An arginine stands out at this binding site, a long, positively charged side chain on a strand, with a phenylalanine nearby. It belongs to the target, a DUF5018 domain-containing protein from Chitinophagaceae.

Target sequence: MKKYFALGCLLMIAVFSQSCLKRGLKDLPVFTDAKIDRFDFEYRWNDNGTFRVIRLTTSTPVVNGNSMTVTTTVPAASGTFTTAVRDQVTASNITGMCNISTAATIQPANGSPMLGLPGNYAKPVAYQVTAADGKTTITWQVQVNFVK

Starting binder: YDRRQYLQYVRQRQREILRRFRRQQRQARRQLRRQFRASGGSASAKRWFQQQLYLLQQYFYRQLRSNLRW

Predicted structure:
Amino acid sequence: MKKYFALGCLLMIAVFSQSCLKRGLKDLPVFTDAKIDRFDFEYRWNDNGTFRVIRLTTSTPVVNGNSMTVTTTVPAASGTFTTAVRDQVTASNITGMCNISTAATIQPANGSPMLGLPGNYAKPVAYQVTAADGKTTITWQVQVNFVK
Amino acid sequence: YDRRQYLQYVRQRQREILRRFRRQQRQARRQLRRQFRASGGSASAKRWFQQQLYLLQQYFYRQLRSNLRW
């Protein structure tokens, strides 16, 4: 007897939960933003068998049209990031990572470095960002100003 | 708007996002394998490239979580 009261209440809740749906896919709120909000760079090295990482300090992108400039600065030598190790850091051997618009995707273009792997940023690079709508696409031309 | 249609749309976009990330992860693994072979394939080089794959996977999961939290 009491089990059927609990089952009945669950069915009533389920019915009410379904009543809020609205019409039409073209009226849906879809994100069209295809931005790169931040670049981050780090240097990775093998310290006699020990894997080590140090972060570079990277500016907020300065956007002009479909181009942007970021400045990334190598920190001062300190601890295991010795002067000798710091001397090895170049624009051609750093690892770039991005934060992009919500639900967007990003891929390298024109042979640009894969994000999350060490790569060469000494020349301008390009990244194609596709917005959450799956249609809005921007190919960003990115210049990395490398500062030691 | 129609919430059921919206959730169906979101699931479709999430599946496409996942397919794109998986494709990129496969491409990155192929690139690292090529680099490992070109380096001569020593045990030290293997550990280095395994660390790169591990960090790439962590970056990939962070991006995927952000992109799937619609």

The binder is a 70-residue minibinder with two helices. Nothing here is measured in a laboratory: every structure and every effect is computed. Each variant carries replacements in the binder and is compared with the parent sequence, the best design up to that point.

## Variant 1

Problem: What does p.Tyr9Arg do in helix 1?

Solution: The predicted effect is neutral, and the parent sequence stays. Tyr9 lies against the target's Leu28 and Val30 and hydrogen-bonds to its Ala132 backbone. Arginine finds no lasting partner and the binder shifts, so the ring's contacts seem dispensable here.

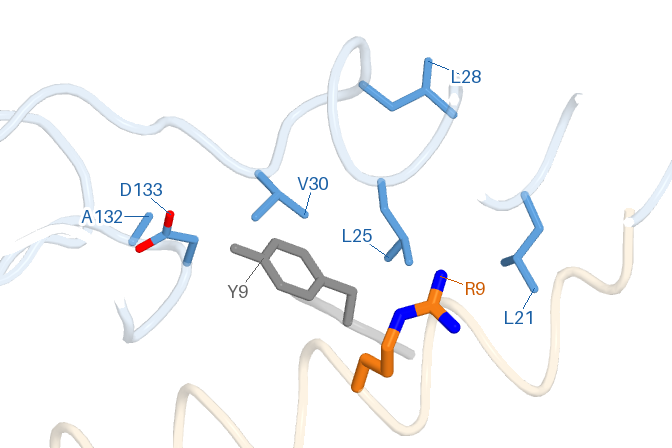
Close-up of p.Tyr9Arg with target Leu28, Val30 and Ala132, showing the old side chain in gray, the new one in orange and target residues in blue. Dashes in these pictures mark polar contacts in a single prediction; the description keeps to bonds found in a majority of the models.

## Variant 2

Problem: How do p.Gln52Glu and p.Phe60Tyr, both in helix 2, affect the complex?

Solution: They are predicted to stabilize it, and both enter the parent sequence. Gln52 hydrogen-bonds to the target's Arg44; glutamate makes this a salt bridge and adds packing against target Phe51. Phe60 has no steady partner, whereas tyrosine, with its hydroxyl, hydrogen-bonds to the target's Leu115 backbone. Either could contribute.

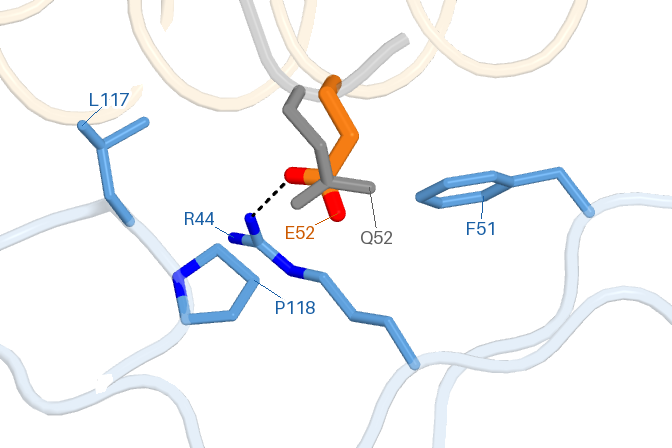
p.Gln52Glu with target Arg44, Phe51 and Pro118.

## Variant 3

Problem: What follows from p.Leu32Gly in helix 1 with p.Gln51His in helix 2?

Solution: This is a far poorer predicted binder, with no reliable placement on the target. In the parent sequence, Leu32 rests on target Leu117 and Gln51 on target Phe51. Glycine removes a hydrophobic side chain and tends to loosen helices, though histidine may share the blame.

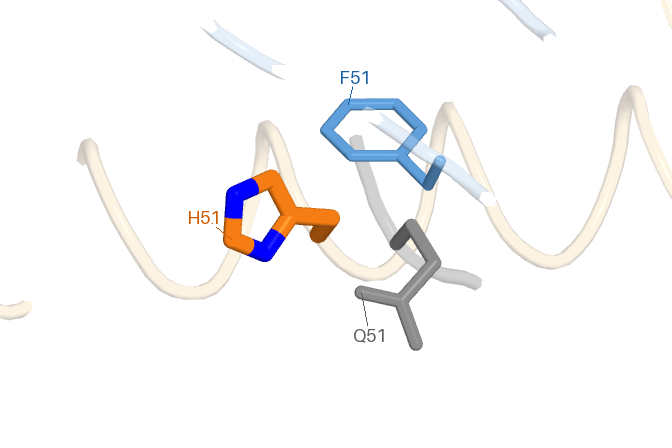
p.Gln51His with target Phe51, the variant overlaid on the parent's pose.

## Variant 4

Problem: What happens when p.Glu52Lys reverses a charge in helix 2?

Solution: The variant is predicted to bind far worse, and its position is uncertain. Lysine puts a positive charge where glutamate pairs with the target's Arg44, probably turning attraction into repulsion.

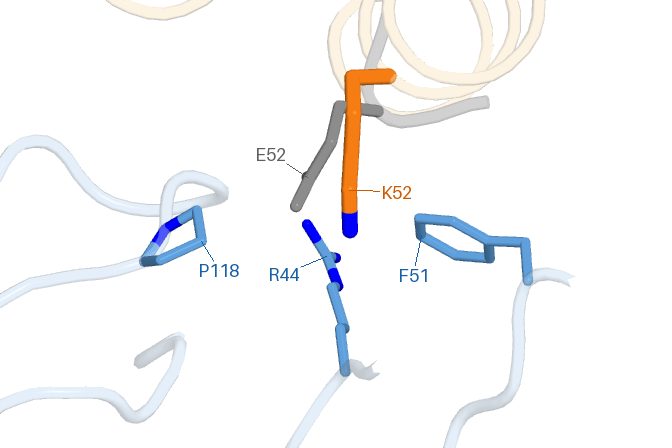
p.Glu52Lys with target Arg44, Phe51 and Pro118, overlaid on the parent's pose.

## Variant 5

Problem: How does the binder fare with p.Gln24Val in helix 1 and p.Ser44Glu in helix 2?

Solution: It is a better predicted binder, and both replacements carry forward. Valine gives up glutamine's hydrogen bond to the target's Ile106 backbone but still packs against target Gln107. The binder's Ser44 only grazes target Asn46, while the longer glutamate hydrogen-bonds to it. The pose also moves, and neither replacement can be credited alone.

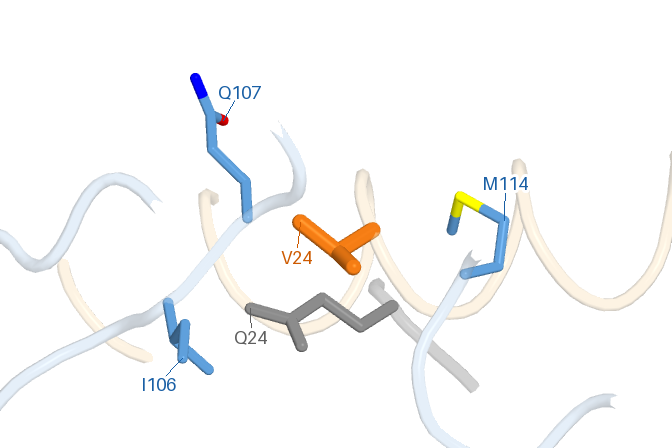
p.Gln24Val with target Ile106, Gln107 and Met114.

## Variant 6

Problem: What if helix 1 takes both p.Tyr9Arg and p.Ala28Lys?

Solution: The predicted effect is strongly negative. Tyr9 now only brushes target Pro29, and arginine again finds no partner. Lys28 keeps alanine's contact with target Met114 and hydrogen-bonds to the target's Leu115 backbone, but the binder shifts and its Tyr60 loses its own bond to that backbone. Since p.Tyr9Arg is neutral in an earlier parent, lysine is the likelier cause.

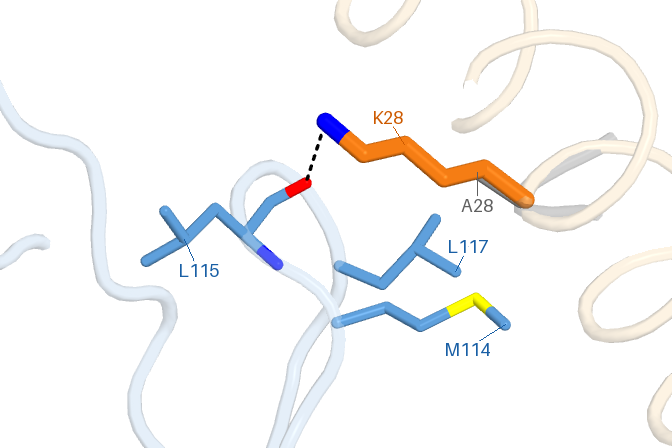
p.Ala28Lys with target Met114, Leu115 and Leu117.

## Variant 7

Problem: What do p.Ala28Phe and p.Leu55Phe, one in each helix, do together?

Solution: They are predicted to destabilize the complex severely, leaving no dependable pose. In the parent sequence, Ala28 sits against target Met114, and Leu55 against target Arg44 and Phe51. Either site may lack room for a rigid ring.

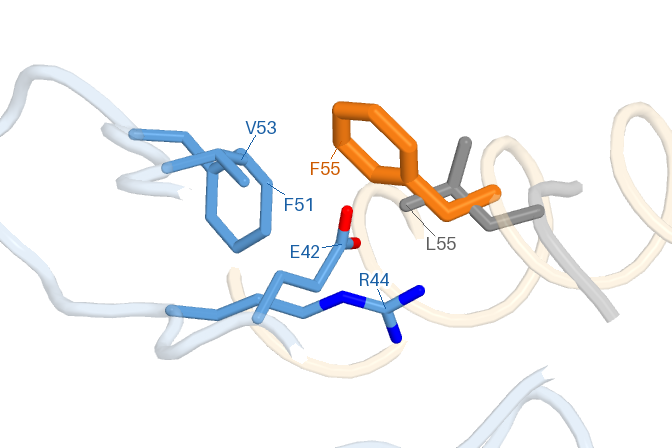
p.Leu55Phe with target Arg44, Phe51 and Val53.

## Variant 8

Problem: What does p.Leu55Phe do alone?

Solution: It too is predicted to bind far worse. Phenylalanine still meets the target's Phe51 but loses leucine's packing against target Arg44, and the binder moves. Shape apparently matters here, beyond being hydrophobic.

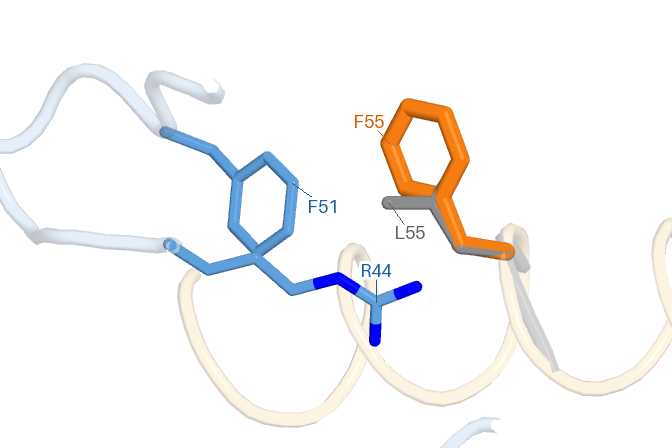
p.Leu55Phe with target Arg44 and Phe51, the parent overlaid on the new pose.

## Variant 9

Problem: And if p.Arg13Tyr in helix 1 accompanies p.Leu55Phe?

Solution: The result is again a much poorer predicted binder. Tyr13 leans on the target's Ala132 without arginine's hydrogen bond to its backbone. Phe55 touches target Phe51 and Val53 but still misses Arg44, and that replacement could explain the drop by itself.

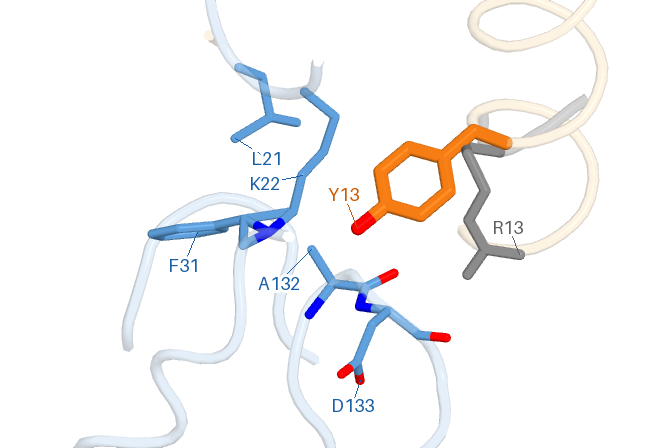
p.Arg13Tyr with target Phe31, Ala132 and Asp133, the parent overlaid on the new pose.

## Variant 10

Problem: What comes of p.Gln27Met with p.Leu32Gln in helix 1?

Solution: The predicted effect is sharply negative, and the binder cannot be placed with confidence. In the parent sequence, Gln27 hardly reaches target Met114, while Leu32 packs against target Leu117. A polar amide at that hydrophobic contact is a plausible cause, although it is not tested alone.

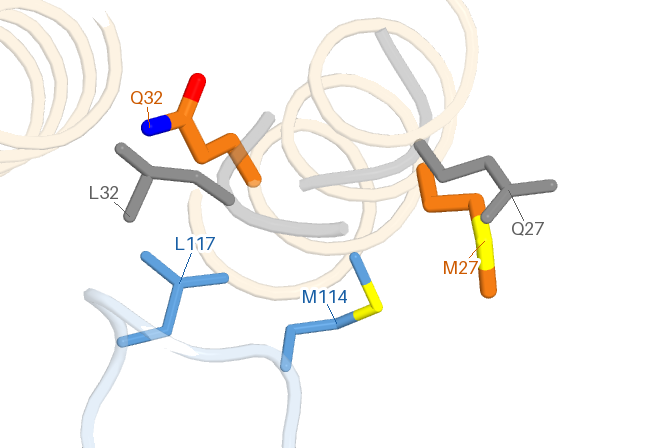
p.Gln27Met and p.Leu32Gln with target Met114 and Leu117, overlaid on the parent's pose.

## Variant 11

Problem: What is the effect of p.Gln51Met in helix 2 with p.Arg69Glu in the final loop?

Solution: Predicted binding is essentially unchanged, so the parent sequence stays. The pose shifts, but methionine lies against the target's Phe51 as glutamine does. Arg69 only skims target Thr102 and glutamate has no steady contact, so there seems little to lose.

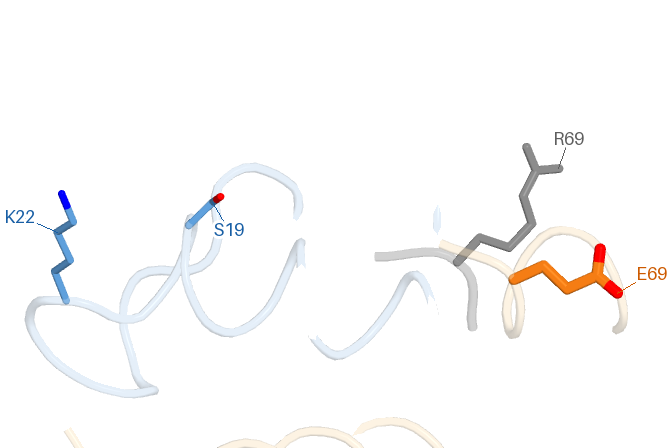
p.Arg69Glu with target Ser19 and Lys22.

## Variant 12

Problem: What does one extra methylene, p.Asn67Gln, do late in helix 2?

Solution: The variant is predicted to bind better and becomes the parent sequence. Asn67 hydrogen-bonds to the target's backbone at Ala103 and Ala104. Glutamine keeps the Ala104 bond, trades Ala103 for Ser101 and packs against target Ile100. As the binder resettles, its Arg20 hydrogen-bonds to target Thr130, its Phe21 meets Ile106 and its Ala28 meets Leu117. The longer reach may let both helices sit better.

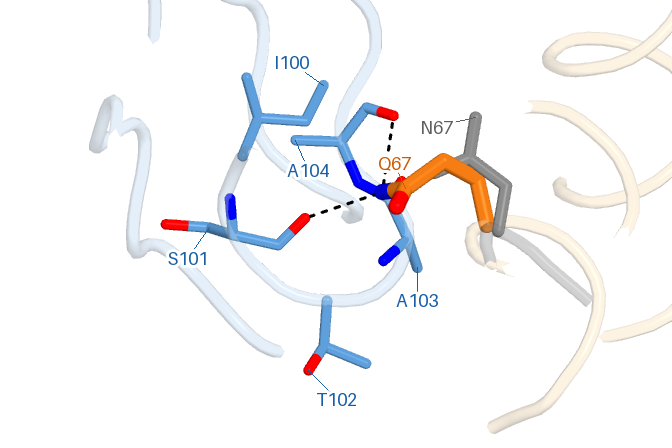
p.Asn67Gln with target Ile100, Ser101, Ala103 and Ala104, the parent overlaid on the new pose.

## Variant 13

Problem: Do p.Leu7Arg and p.Gln8Arg matter, early in helix 1?

Solution: The predicted effect is negligible, and neither is kept. Arg7 gives up leucine's contact with target Val15, and Arg8, like glutamine, just brushes target Leu21. This edge of the interface appears tolerant.

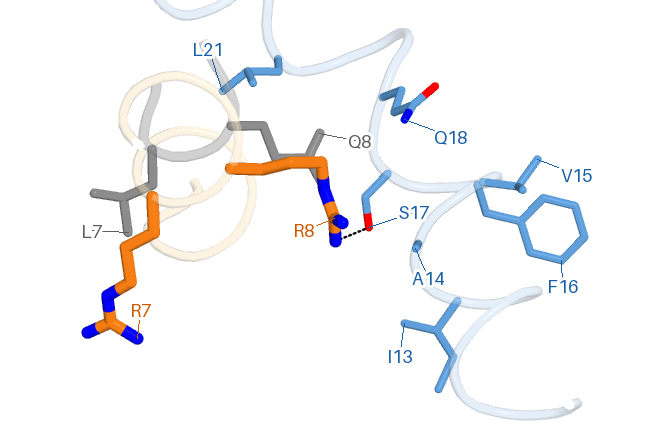
p.Leu7Arg and p.Gln8Arg with target Val15 and Leu21.

## Variant 14

Problem: What does p.Arg13Tyr do on its own?

Solution: It gives a poorer predicted binder. Packing against the target's Ala132 again takes the place of a backbone hydrogen bond. The binder shifts, and its Ile17 and Arg20 leave target Thr105 and Thr130, respectively. Arginine's flexible hydrogen-bond donor may help hold helix 1 in position.

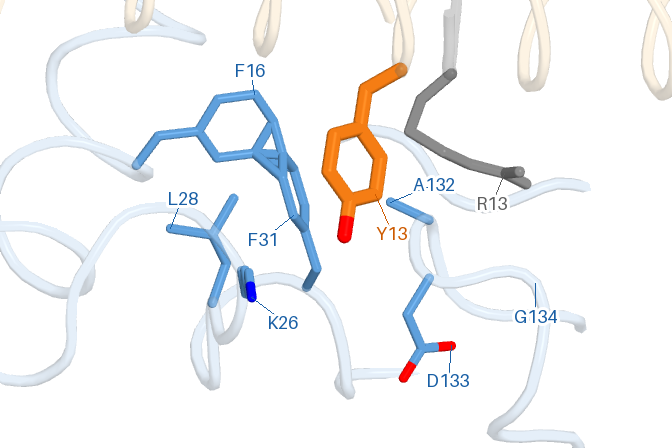
p.Arg13Tyr with target Ala132, Asp133 and Gly134.

## Variant 15

Problem: How does p.Arg4Thr in helix 1 combine with p.Glu52Asp in helix 2?

Solution: The pair is predicted to destabilize the complex greatly. Neither residue at position 4 holds on to the target. Asp52 keeps the salt bridge to target Arg44 but loses target Pro118, and the shifted binder's Phe21 leaves target Thr105 and Ile106. The shorter acid is the likelier cause, perhaps because pairing with the arginine pulls the binder out of place.

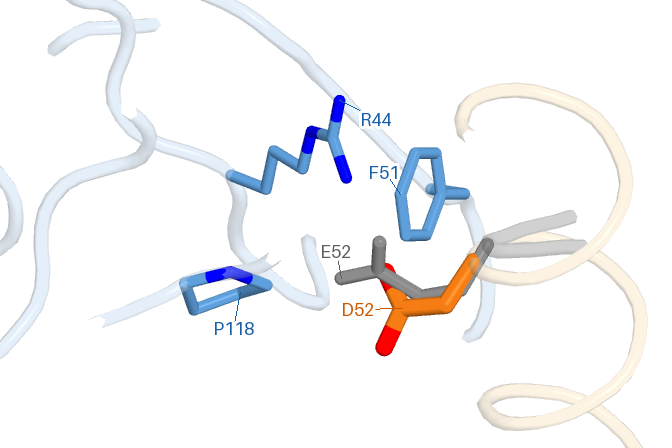
p.Glu52Asp with target Arg44, Phe51 and Pro118.

## Variant 16

Problem: What about p.Arg13Lys together with p.Glu52Arg?

Solution: This variant is predicted to bind much worse and has no trustworthy pose. Lysine keeps the charge of Arg13, though its bond to the target's Ala132 cannot be assessed. Arg52 brings a like charge toward target Arg44, which, given variant 4, probably suffices to explain the result.

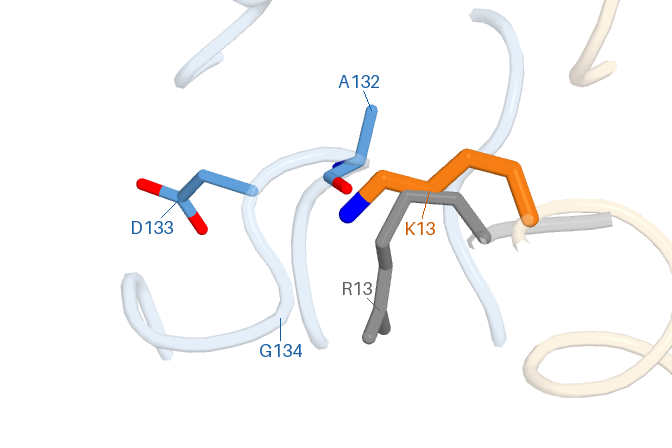
p.Arg13Lys with target Ala132, Asp133 and Gly134, overlaid on the parent's pose.

## Variant 17

Problem: What happens to helix 2 with p.Leu55Asn and p.Tyr60Arg?

Solution: The predicted effect is heavily negative. Small, polar Asn55 keeps contact with target Phe51 but, like phenylalanine, loses target Arg44. Arg60 finds nothing to replace tyrosine's bond to the target's Leu115 backbone. The pose changes, and either loss could be responsible.

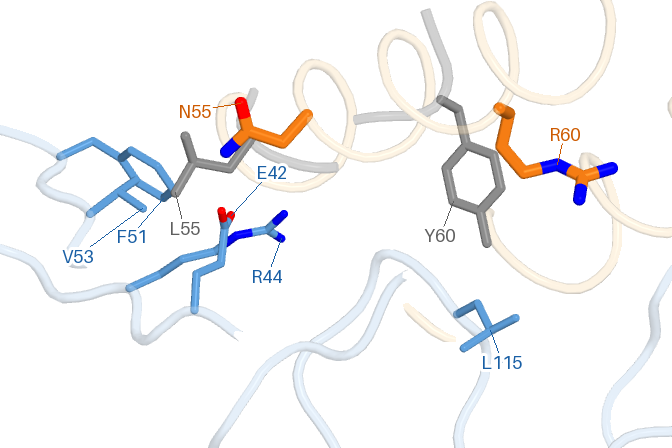
p.Leu55Asn and p.Tyr60Arg with target Arg44, Phe51 and Leu115.

## Variant 18

Problem: What if p.Glu52Gln restores the starting residue?

Solution: The variant is a far poorer predicted binder. Glutamine still packs against target Phe51 and Pro118, but its link to target Arg44 is only a hydrogen bond. The binder shifts, and its Phe21 and Val24 lose their hold. With size nearly constant, the missing charge is the probable reason, which supports a role for glutamate in variant 2.

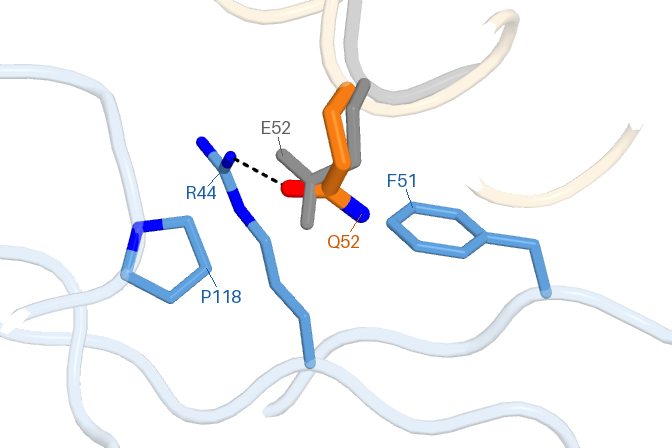
p.Glu52Gln with target Arg44, Phe51 and Pro118.

## Variant 19

Problem: How does p.Leu32Tyr in helix 1 affect the complex?

Solution: It is predicted to destabilize it badly. Tyrosine loses leucine's packing against target Leu117 and gains no steady partner. In the altered pose, the binder's Arg20 also leaves target Thr130. Together with the glycine and glutamine variants, this suggests that the site suits a medium-sized aliphatic side chain.

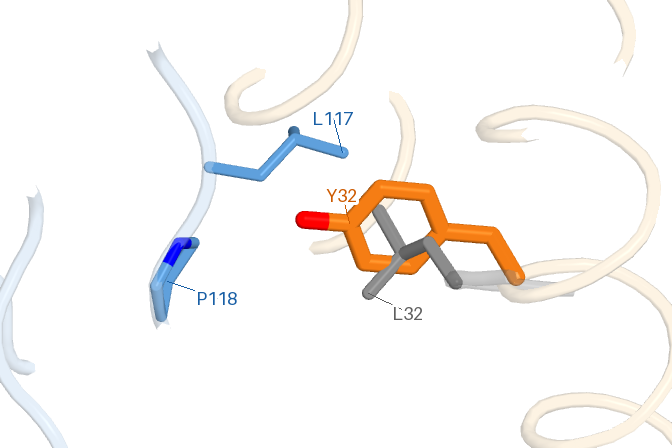
p.Leu32Tyr with target Leu117 and Pro118.

## What this target wants

The best design is variant 12, which carries p.Gln24Val, p.Ser44Glu, p.Gln52Glu, p.Phe60Tyr and p.Asn67Gln. It is predicted to bind far better than the starting binder, and its interface is modelled with confidence.

Final binder: YDRRQYLQYVRQRQREILRRFRRVQRQARRQLRRQFRASGGSAEAKRWFQQELYLLQQYYYRQLRSQLRW

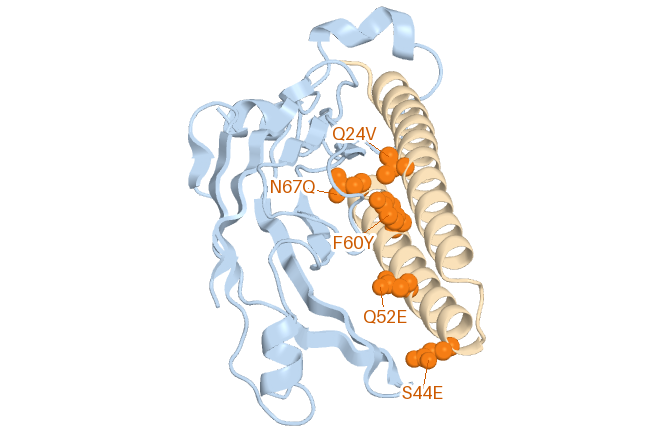
The whole final complex, with the target in pale blue, the binder in pale orange and side chains that differ from the start as orange spheres.

Above all, the predictions favor glutamate at binder position 52, with the charge and length to pair with target Arg44 while packing against Phe51 and Pro118. They favor leucine at binder position 55, against the same arginine and phenylalanine, and at 32, against target Leu117. The binder's Arg13 and Gln67 supply hydrogen bonds to the backbone of target loops, and each does better than the alternative compared with it directly.

The binder's Val24, Glu44 and Tyr60 are favored too, though only as members of pairs. Its Trp48 and Tyr59 make broad aromatic contacts, around target Arg44 and Leu115 respectively, but are never varied. Binder positions 7, 8, 9 and 69 look tolerant, as does 51 toward methionine.

The predictions argue against a positive, neutral or shorter side chain at binder position 52, and against the aromatic rings tried at 13, 32 and 55. Less certainly, since these changes come only in pairs, they discourage bulk at 28, glycine at 32, and polar residues in place of either interface leucine, Leu32 or Leu55.